This site on an ArsC family reductase from Gammaproteobacteria posed a mixed chemical problem. Lysines, aliphatic side chains and exposed backbone lay close together across helix, loop and strand, so a binder had to accommodate charge and hydrophobic surface without stranding hydrogen-bonding groups. The binder was a nanobody, numbered here sequentially along its chain. All structures and binding outcomes were computed from models of the complex, not measured.

Target sequence: MILYGIKNCDTVKKARKWLEQNEHAFEFHDFRQDGLTEQQVENWAKLIGWETLFNKRSTSYRALADDVKASLNEASAIKLMTEQPTLIKRPVLERDNQIINGFKADSYQAWLNQ

Starting nanobody: QVQLAETGGGLVQPGGARTLSCAASESVSSLRTVGWYRQAPGKPRELVAEIDKDGDTYYGDSLKGRFTISRDNAANTVNLQMNNLAPEDTALYYCNAIKTDGDTGTEYWGQGTQVTVSS

This is the structural model for those sequences.
Amino acid sequence: MILYGIKNCDTVKKARKWLEQNEHAFEFHDFRQDGLTEQQVENWAKLIGWETLFNKRSTSYRALADDVKASLNEASAIKLMTEQPTLIKRPVLERDNQIINGFKADSYQAWLNQ
Amino acid sequence: QVQLAETGGGLVQPGGARTLSCAASESVSSLRTVGWYRQAPGKPRELVAEIDKDGDTYYGDSLKGRFTISRDNAANTVNLQMNNLAPEDTALYYCNAIKTDGDTGTEYWGQGTQVTVSS
């Protein structure tokens, strides 16, 4: 089980704490230290949709040029998220063929106890 | 837990036609995508065709024009019509589905059905 994110992100810290307190074994993958590939982002976008994965509330999104925002599609969003991981809604928790995006304790409890 | 069952495989002569069918344990129209992949011996698995919940279809680059994917909501199946089959189309054909529920995404695979094109 792999938890992806950025170490200093508030929701990522909450997810790590919850997994540790509930004794779930996981590997943490920091986008800035451990890298991120376009293929990985493409795989996540395939599972949940690029619009769900894409963080339009980030300062990185607000910094994008207006023509880039207006022409967003799956291909351009995947490239942007790979280049600027703060555009990815965090964390991503991955197990086998399944992911969950974002952290809510109730959602993690329901998913991991199935 | 989405279960996928493929039917319609078997032996076919070159130039022949065959329809594969994928039955799902959930409504095929509610899944994010349902489609077909294939894997020939010694080769990576590749996309053949898929249909999304809006009804939009997508095909592998080398397969356009010979293969047609369709969704039958009444039968709850996704079907692959294959025409003008050649020995190169010999492969294990897998049904694939993606289920998305809010922030959760899951990929499901069928067991596969063999299509063999021989003279």

At the start, the nanobody's Arg32, Tyr37, Ile98 and Thr100 met the target's helical Lys46 to Ile48, while CDR3 residues 103 to 107 ran along the target's Asn97 to Asn101. Each design was made from, and compared with, the best design so far. Mutations always refer to the nanobody.

## Design 1: Thr33Phe

Thr33, in CDR1, had no steady contact with the target. When it came to Thr33Phe, predicted binding got better. The ring packed on the target's Lys46, probably covering the hydrocarbon part of that side chain, and the mutation was kept.

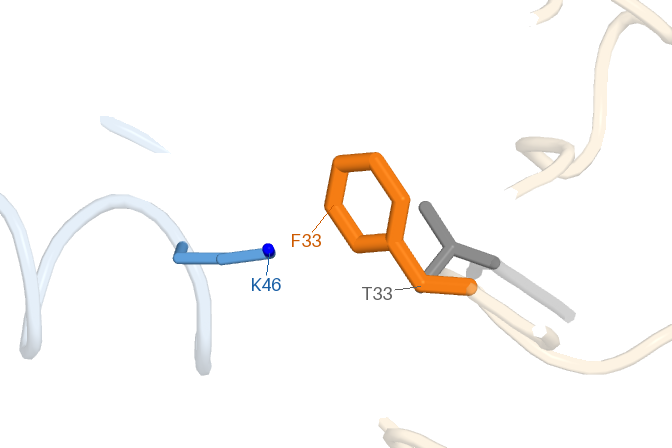
Thr33Phe beside target Lys46, with the old side chain gray, the new one orange and the target blue. In every panel, a dashed line is a polar contact in that particular model; some don't hold up in repeat predictions, and the text doesn't count them.

## Design 2: Arg32Lys, Gly102Phe, Asp103Leu

Arg32 hydrogen-bonded to the backbone of target Ala45 and Lys46. In CDR3, Gly102 grazed target Ile48 and Thr52, while Asp103 formed a salt bridge with target Lys89 and a backbone hydrogen bond with Asn101. Together, the mutations seemed to diminish predicted affinity sharply. No reliable pose emerged, and the cause could not be isolated.

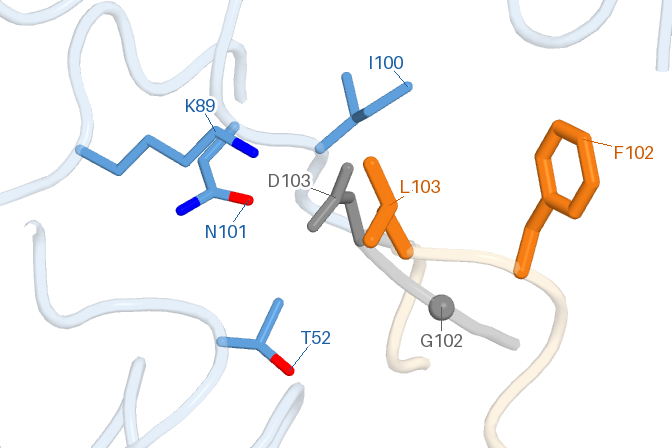
Asp103Leu and Gly102Phe with target Thr52, Lys89, Ile100 and Asn101.

## Design 3: Thr100Tyr, Gly102Tyr

Thr100, in CDR3, hydrogen-bonded to the backbone of target Leu47 and packed on Ile48, which Gly102 only brushed. Under this variant, the modelled interaction was strongly disfavoured. Its placement became uncertain, perhaps because two aromatic rings overfilled the space beside the helix.

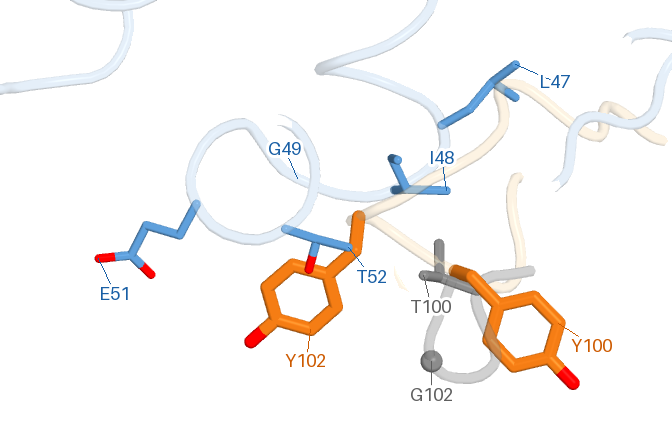
Gly102Tyr and Thr100Tyr, laid onto the earlier pose near target Leu47, Ile48 and Thr52.

## Design 4: Phe33Arg, Gly102Ala

Phe33 rested on target Lys46, and Gly102 lay lightly against Ile48 and Thr52. The variant's predicted grip loosened greatly, leaving no dependable pose. Arginine may have repelled the lysine, or the loop may have needed glycine's flexibility.

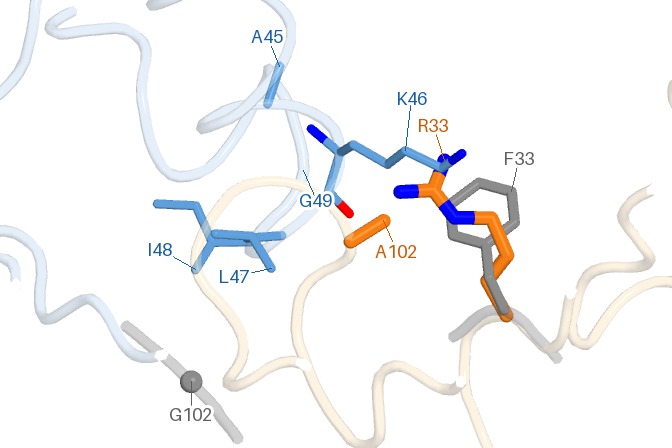
Gly102Ala and Phe33Arg, superposed on the earlier pose along target Ala45 to Gly49.

## Design 5: Arg32Phe, Glu50Asp, Ile98Phe

All three original residues engaged target Lys46: Arg32 bonded to its backbone, Glu50 in CDR2 formed a salt bridge with it, and Ile98 in CDR3 packed on it and Leu47. Bearing these substitutions, the nanobody was predicted to bind far less strongly. It found no clear orientation, plausibly because so much had changed around one lysine.

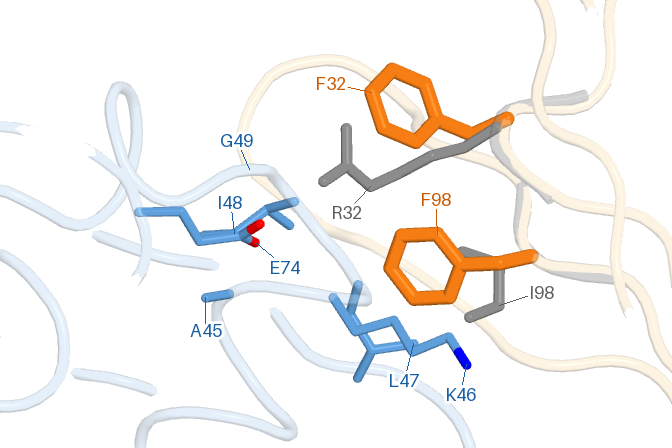
Arg32Phe and Ile98Phe, placed on the earlier pose near target Ala45, Lys46 and Leu47.

## Design 6: Thr106Ala

Thr106, in CDR3, hydrogen-bonded to and packed on target Gln98. With Thr106Ala, predicted binding got much worse, and the complex could not be modelled confidently. Alanine lacks the hydroxyl, which may have mattered in this particular sequence background.

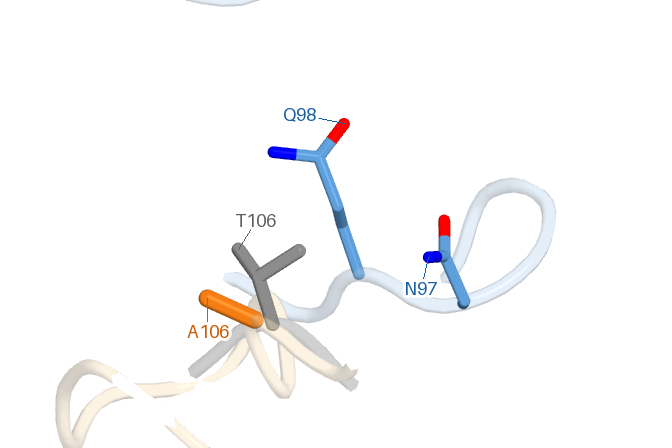
Thr106Ala, laid onto the earlier pose beside target Asn97 and Gln98.

## Design 7: Ile98Phe, Gly105Ser

Ile98 lay against target Lys46 and Leu47, and Gly105 paired backbone to backbone with target Ile99. The two mutations seemed to cut predicted affinity severely, and no convincing pose remained. Either could have introduced crowding, at the helix or along the strand.

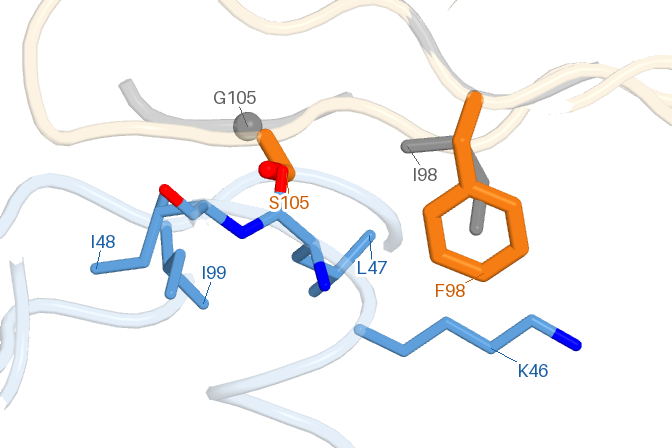
Gly105Ser and Ile98Phe, superposed on the earlier pose with target Lys46, Leu47 and Ile99.

## Design 8: Phe33Glu

Phe33 covered part of target Lys46. Under the Phe33Glu variant, the computed interaction was heavily disfavoured, with no trustworthy pose. Glutamate might seem a natural partner for lysine, but the nanobody's Glu50 already filled that role, and a second acid probably could not replace the ring's packing.

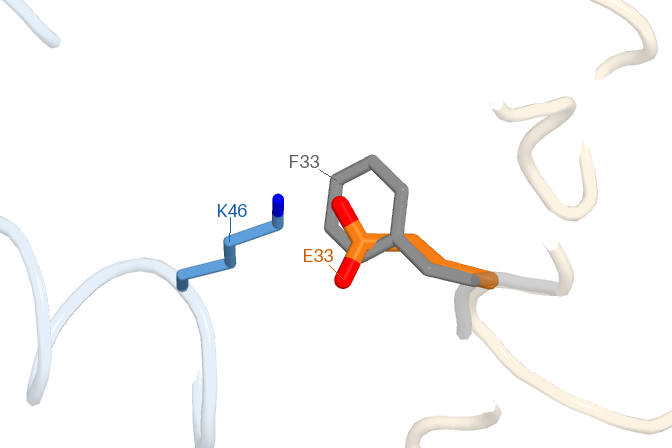
Phe33Glu, placed on the earlier pose next to target Lys46.

## Design 9: Glu50Asp

Glu50 formed a salt bridge with target Lys46. The modelled grip of the Glu50Asp variant loosened drastically, and its position became uncertain. Aspartate keeps the charge but is one methylene shorter, so reach was the likely problem.

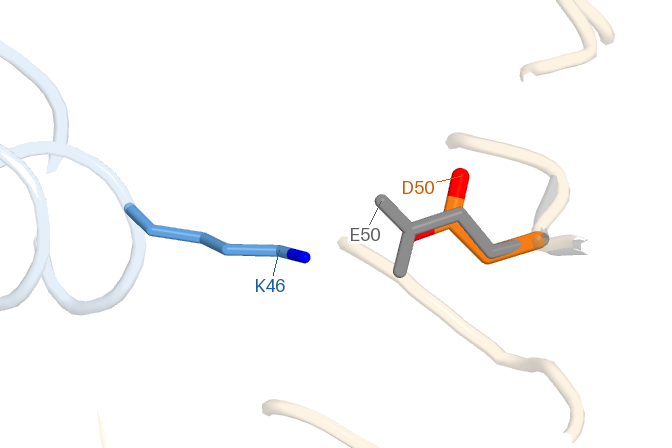
Glu50Asp, laid onto the earlier pose beside target Lys46.

## Design 10: Phe33Leu, Ile98Leu, Tyr108Gly

Phe33 and Ile98 packed on target Lys46, with Ile98 also meeting Leu47, while Tyr108 in CDR3 skimmed target Asn97. Bearing these substitutions, the nanobody was expected to bind much less strongly. No firm pose was found. The leucines preserved hydrophobicity but altered shape, and the glycine may have slackened the loop.

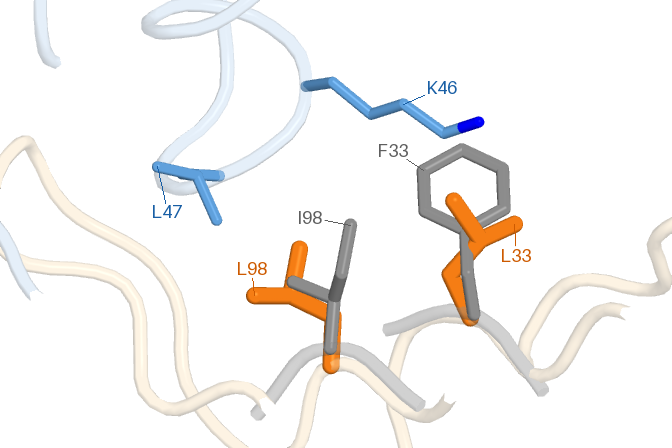
Phe33Leu and Ile98Leu, superposed on the earlier pose with target Lys46 and Leu47.

## Design 11: Glu107Ile

Glu107, in CDR3, hydrogen-bonded to target Asn97 through its own backbone. When it came to Glu107Ile, predicted binding improved. Isoleucine retained the backbone pairing and packed on target Leu47 and Asn97, which probably explained the gain. This became the best design so far.

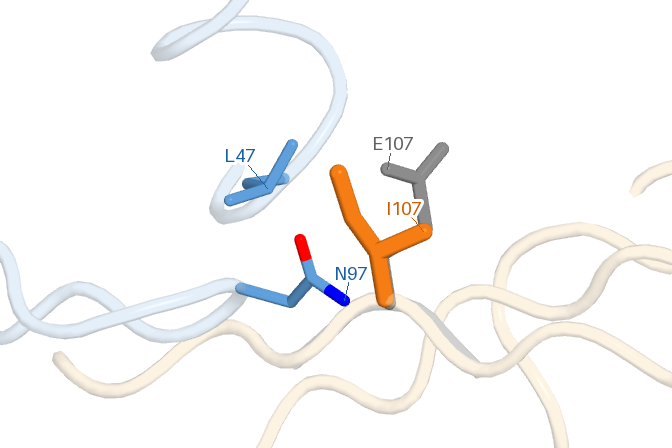
Glu107Ile with target Leu47 and Asn97.

## Design 12: Asp54Gly, Thr106Ala

Asp54, in CDR2, had no steady target contact, and Thr106 hydrogen-bonded to target Gln98. The pair seemed to enhance predicted affinity, and both were carried forward. Gly54 also made no steady contact, Ala106 still packed on Gln98, and the nanobody's Thr104 gained packing on target Trp111. Thr106Ala had fared badly in design 6, so its effect apparently depended on Gly54, Ile107 or both.

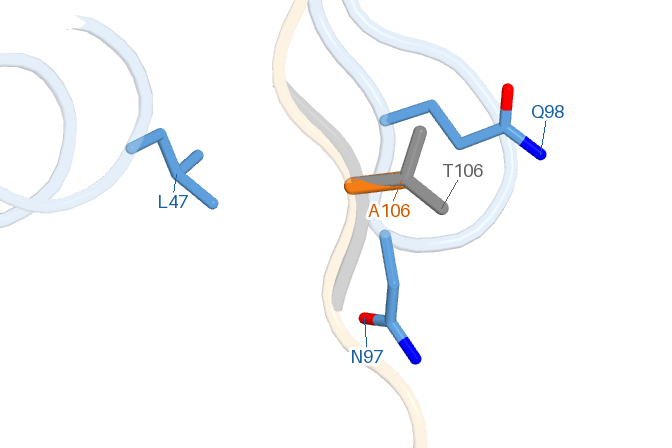
Thr106Ala with target Leu47, Asn97 and Gln98.

## Design 13: Asp101Val, Thr104Val, Ile107Glu

Within CDR3, Asp101 had no steady target contact, Thr104 packed on target Ile100 and Trp111, and Ile107 touched target Leu47 and Asn97. Under this variant, the modelled interaction was favoured, and all three mutations were kept. Val101 made no steady contact, and the restored Glu107 retained only the backbone bond to Asn97. Val104 met the same hydrophobic partners as threonine, with a methyl replacing the hydroxyl, a plausible benefit that was never tested alone.

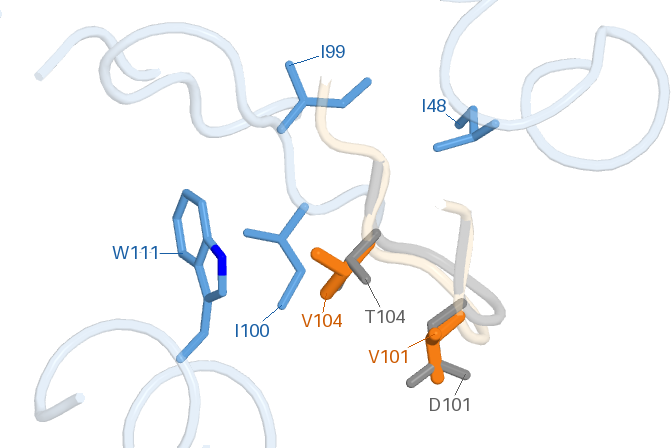
Thr104Val and Asp101Val with target Ile48, Ile99, Ile100 and Trp111.

## Design 14: Ile98Glu, Val104Leu

Ile98 packed on target Lys46 and Leu47, and Val104 on target Ile100 and Trp111. The variant's predicted grip loosened greatly, with no reliable pose. A carboxylate beside Leu47 may have been costly to bury, or leucine too long for position 104.

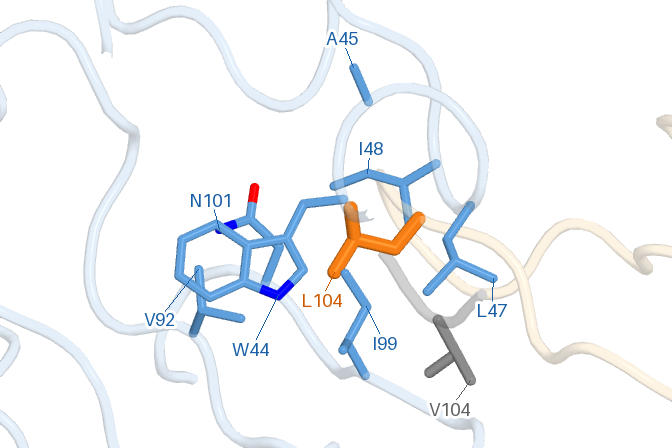
Val104Leu, laid onto the earlier pose with target Leu47, Ile48, Ile99 and Asn101.

## Design 15: Phe33Ala, Ala106Leu, Tyr108Met

Phe33 lay on target Lys46 and Ala106 on target Gln98, which Tyr108 just brushed. Bearing these substitutions, the nanobody was predicted to bind far less strongly. It lacked a clear orientation, possibly through lost packing at 33 or added bulk at 106.

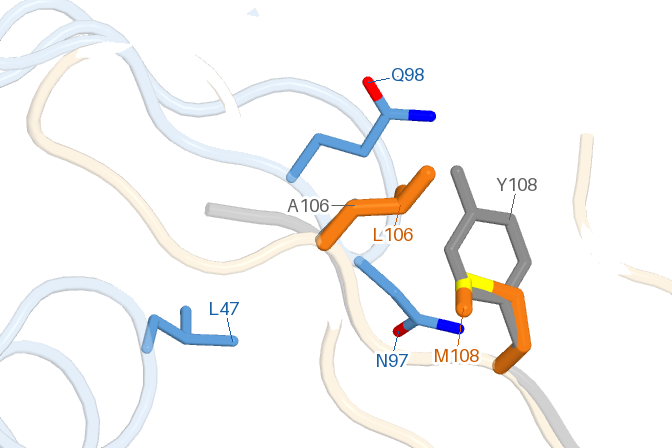
Ala106Leu and Tyr108Met, placed on the earlier pose near target Leu47, Asn97 and Gln98.

## Design 16: Phe33Glu, Glu107His

Phe33 packed on target Lys46, and Glu107 paired with the backbone of target Asn97. With these two mutations, computed binding got much worse, and no dependable pose survived. Phe33Glu alone had done the same in design 8, so little could be inferred about histidine.

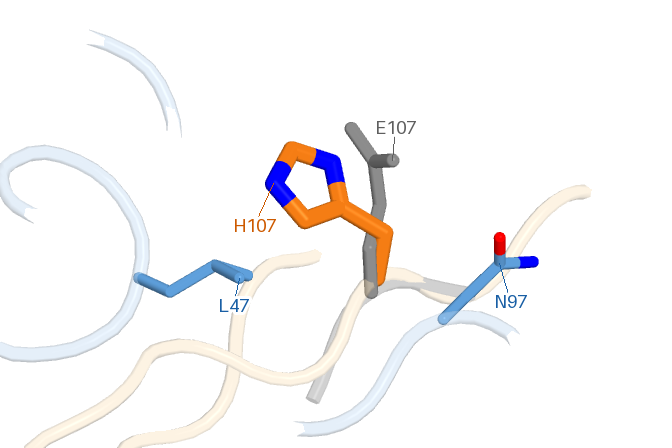
Glu107His, superposed on the earlier pose with target Leu47 and Asn97.

## Design 17: Phe33Glu, Glu107Trp

Phe33 and Glu107 again began against target Lys46 and Asn97, respectively. This combination seemed to diminish predicted affinity steeply, leaving the placement unresolved. Tryptophan offered more packing surface, but any effect it had was confounded by Glu33.

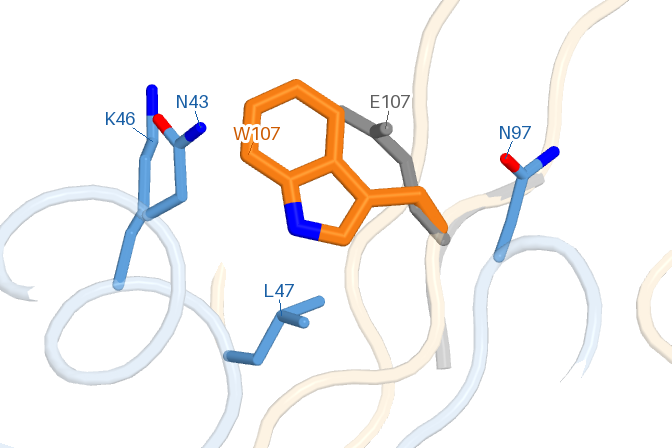
Glu107Trp, laid onto the earlier pose near target Lys46, Leu47 and Asn97.

## Design 18: Arg32Met

Arg32, in CDR1, hydrogen-bonded to the backbone of target Ala45 and Lys46 and packed on Lys46. Under the Arg32Met variant, the predicted interaction was strongly disfavoured. Methionine only grazed Lys46. It is long and flexible too, but lacks the donors that probably let arginine satisfy those backbone carbonyls.

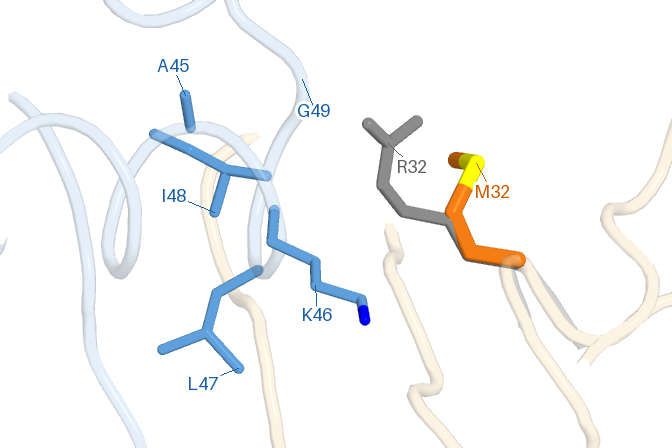
Arg32Met beside target Ala45 to Gly49.

## Design 19: Phe33Leu, Asp103Leu

Phe33 packed on target Lys46, while Asp103 formed a salt bridge with target Lys89 and a backbone bond with Asn101. The variant's modelled grip loosened markedly. Leu33 still met Lys46, and Leu103 kept the backbone bond and packed on target Ile100 and Lys104. The Lys89 salt bridge disappeared, however, and the nanobody's Glu107 replaced Glu50 as the partner of Lys46. The new packing apparently did not compensate, though neither mutation was isolated.

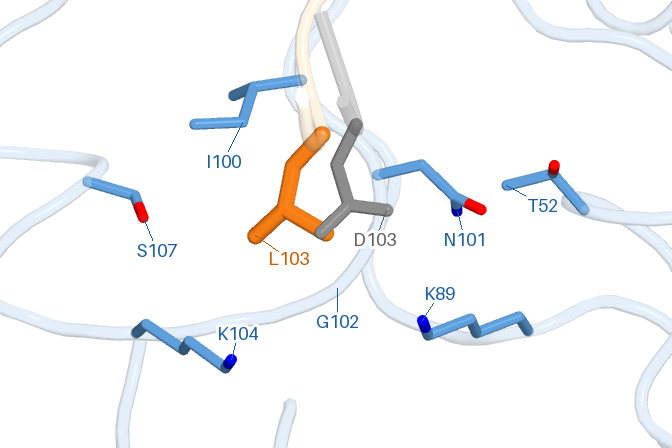
Asp103Leu with target Lys89, Ile100, Asn101 and Lys104.

## What the predictions favoured

Design 13 was the best overall, with a confidently modelled interface and far better predicted binding than the start. It carried Thr33Phe, Asp54Gly, Asp101Val, Thr104Val and Thr106Ala.

Final nanobody: QVQLAETGGGLVQPGGARTLSCAASESVSSLRFVGWYRQAPGKPRELVAEIDKGGDTYYGDSLKGRFTISRDNAANTVNLQMNNLAPEDTALYYCNAIKTVGDVGAEYWGQGTQVTVSS

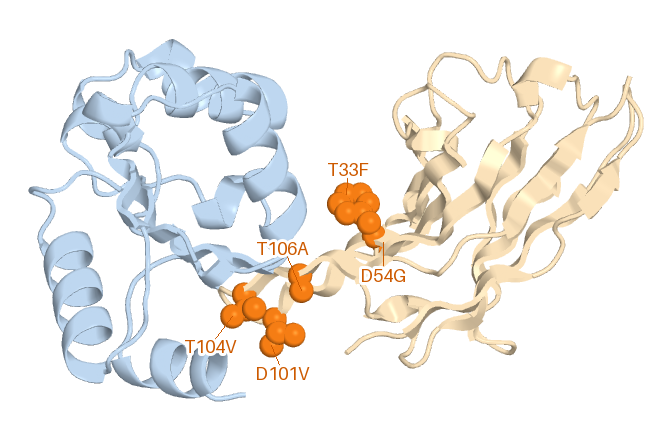
The final complex, with the target pale blue, the nanobody pale orange and side chains differing from the start as orange spheres.

The predictions favoured surrounding target Lys46 with complementary chemistry: arginine at nanobody position 32 for its backbone, phenylalanine at 33 and isoleucine at 98 for packing, Tyr37 for a hydrogen bond, and the full reach of glutamate at 50 for its charge. Thr100 extended this contact to target Leu47 and Ile48.

Along the strand, they favoured backbone pairing from nanobody positions 103, 105 and 107, with aspartate at 103 for target Lys89, compact valine at 104 against target Ile100 and Trp111, and a small residue at 106, where alanine depended on context. Position 107 accommodated glutamate or isoleucine. Contacts did not explain what Gly54 or Val101 contributed.

The clearest things to avoid were an acid at 33, a shorter acid at 50 and the loss of arginine's donors at 32. Replacing Ile98 or Asp103, or enlarging residues 100, 102, 104 or 105, also went with poor predicted binding, but only alongside other mutations, so those warnings were less certain.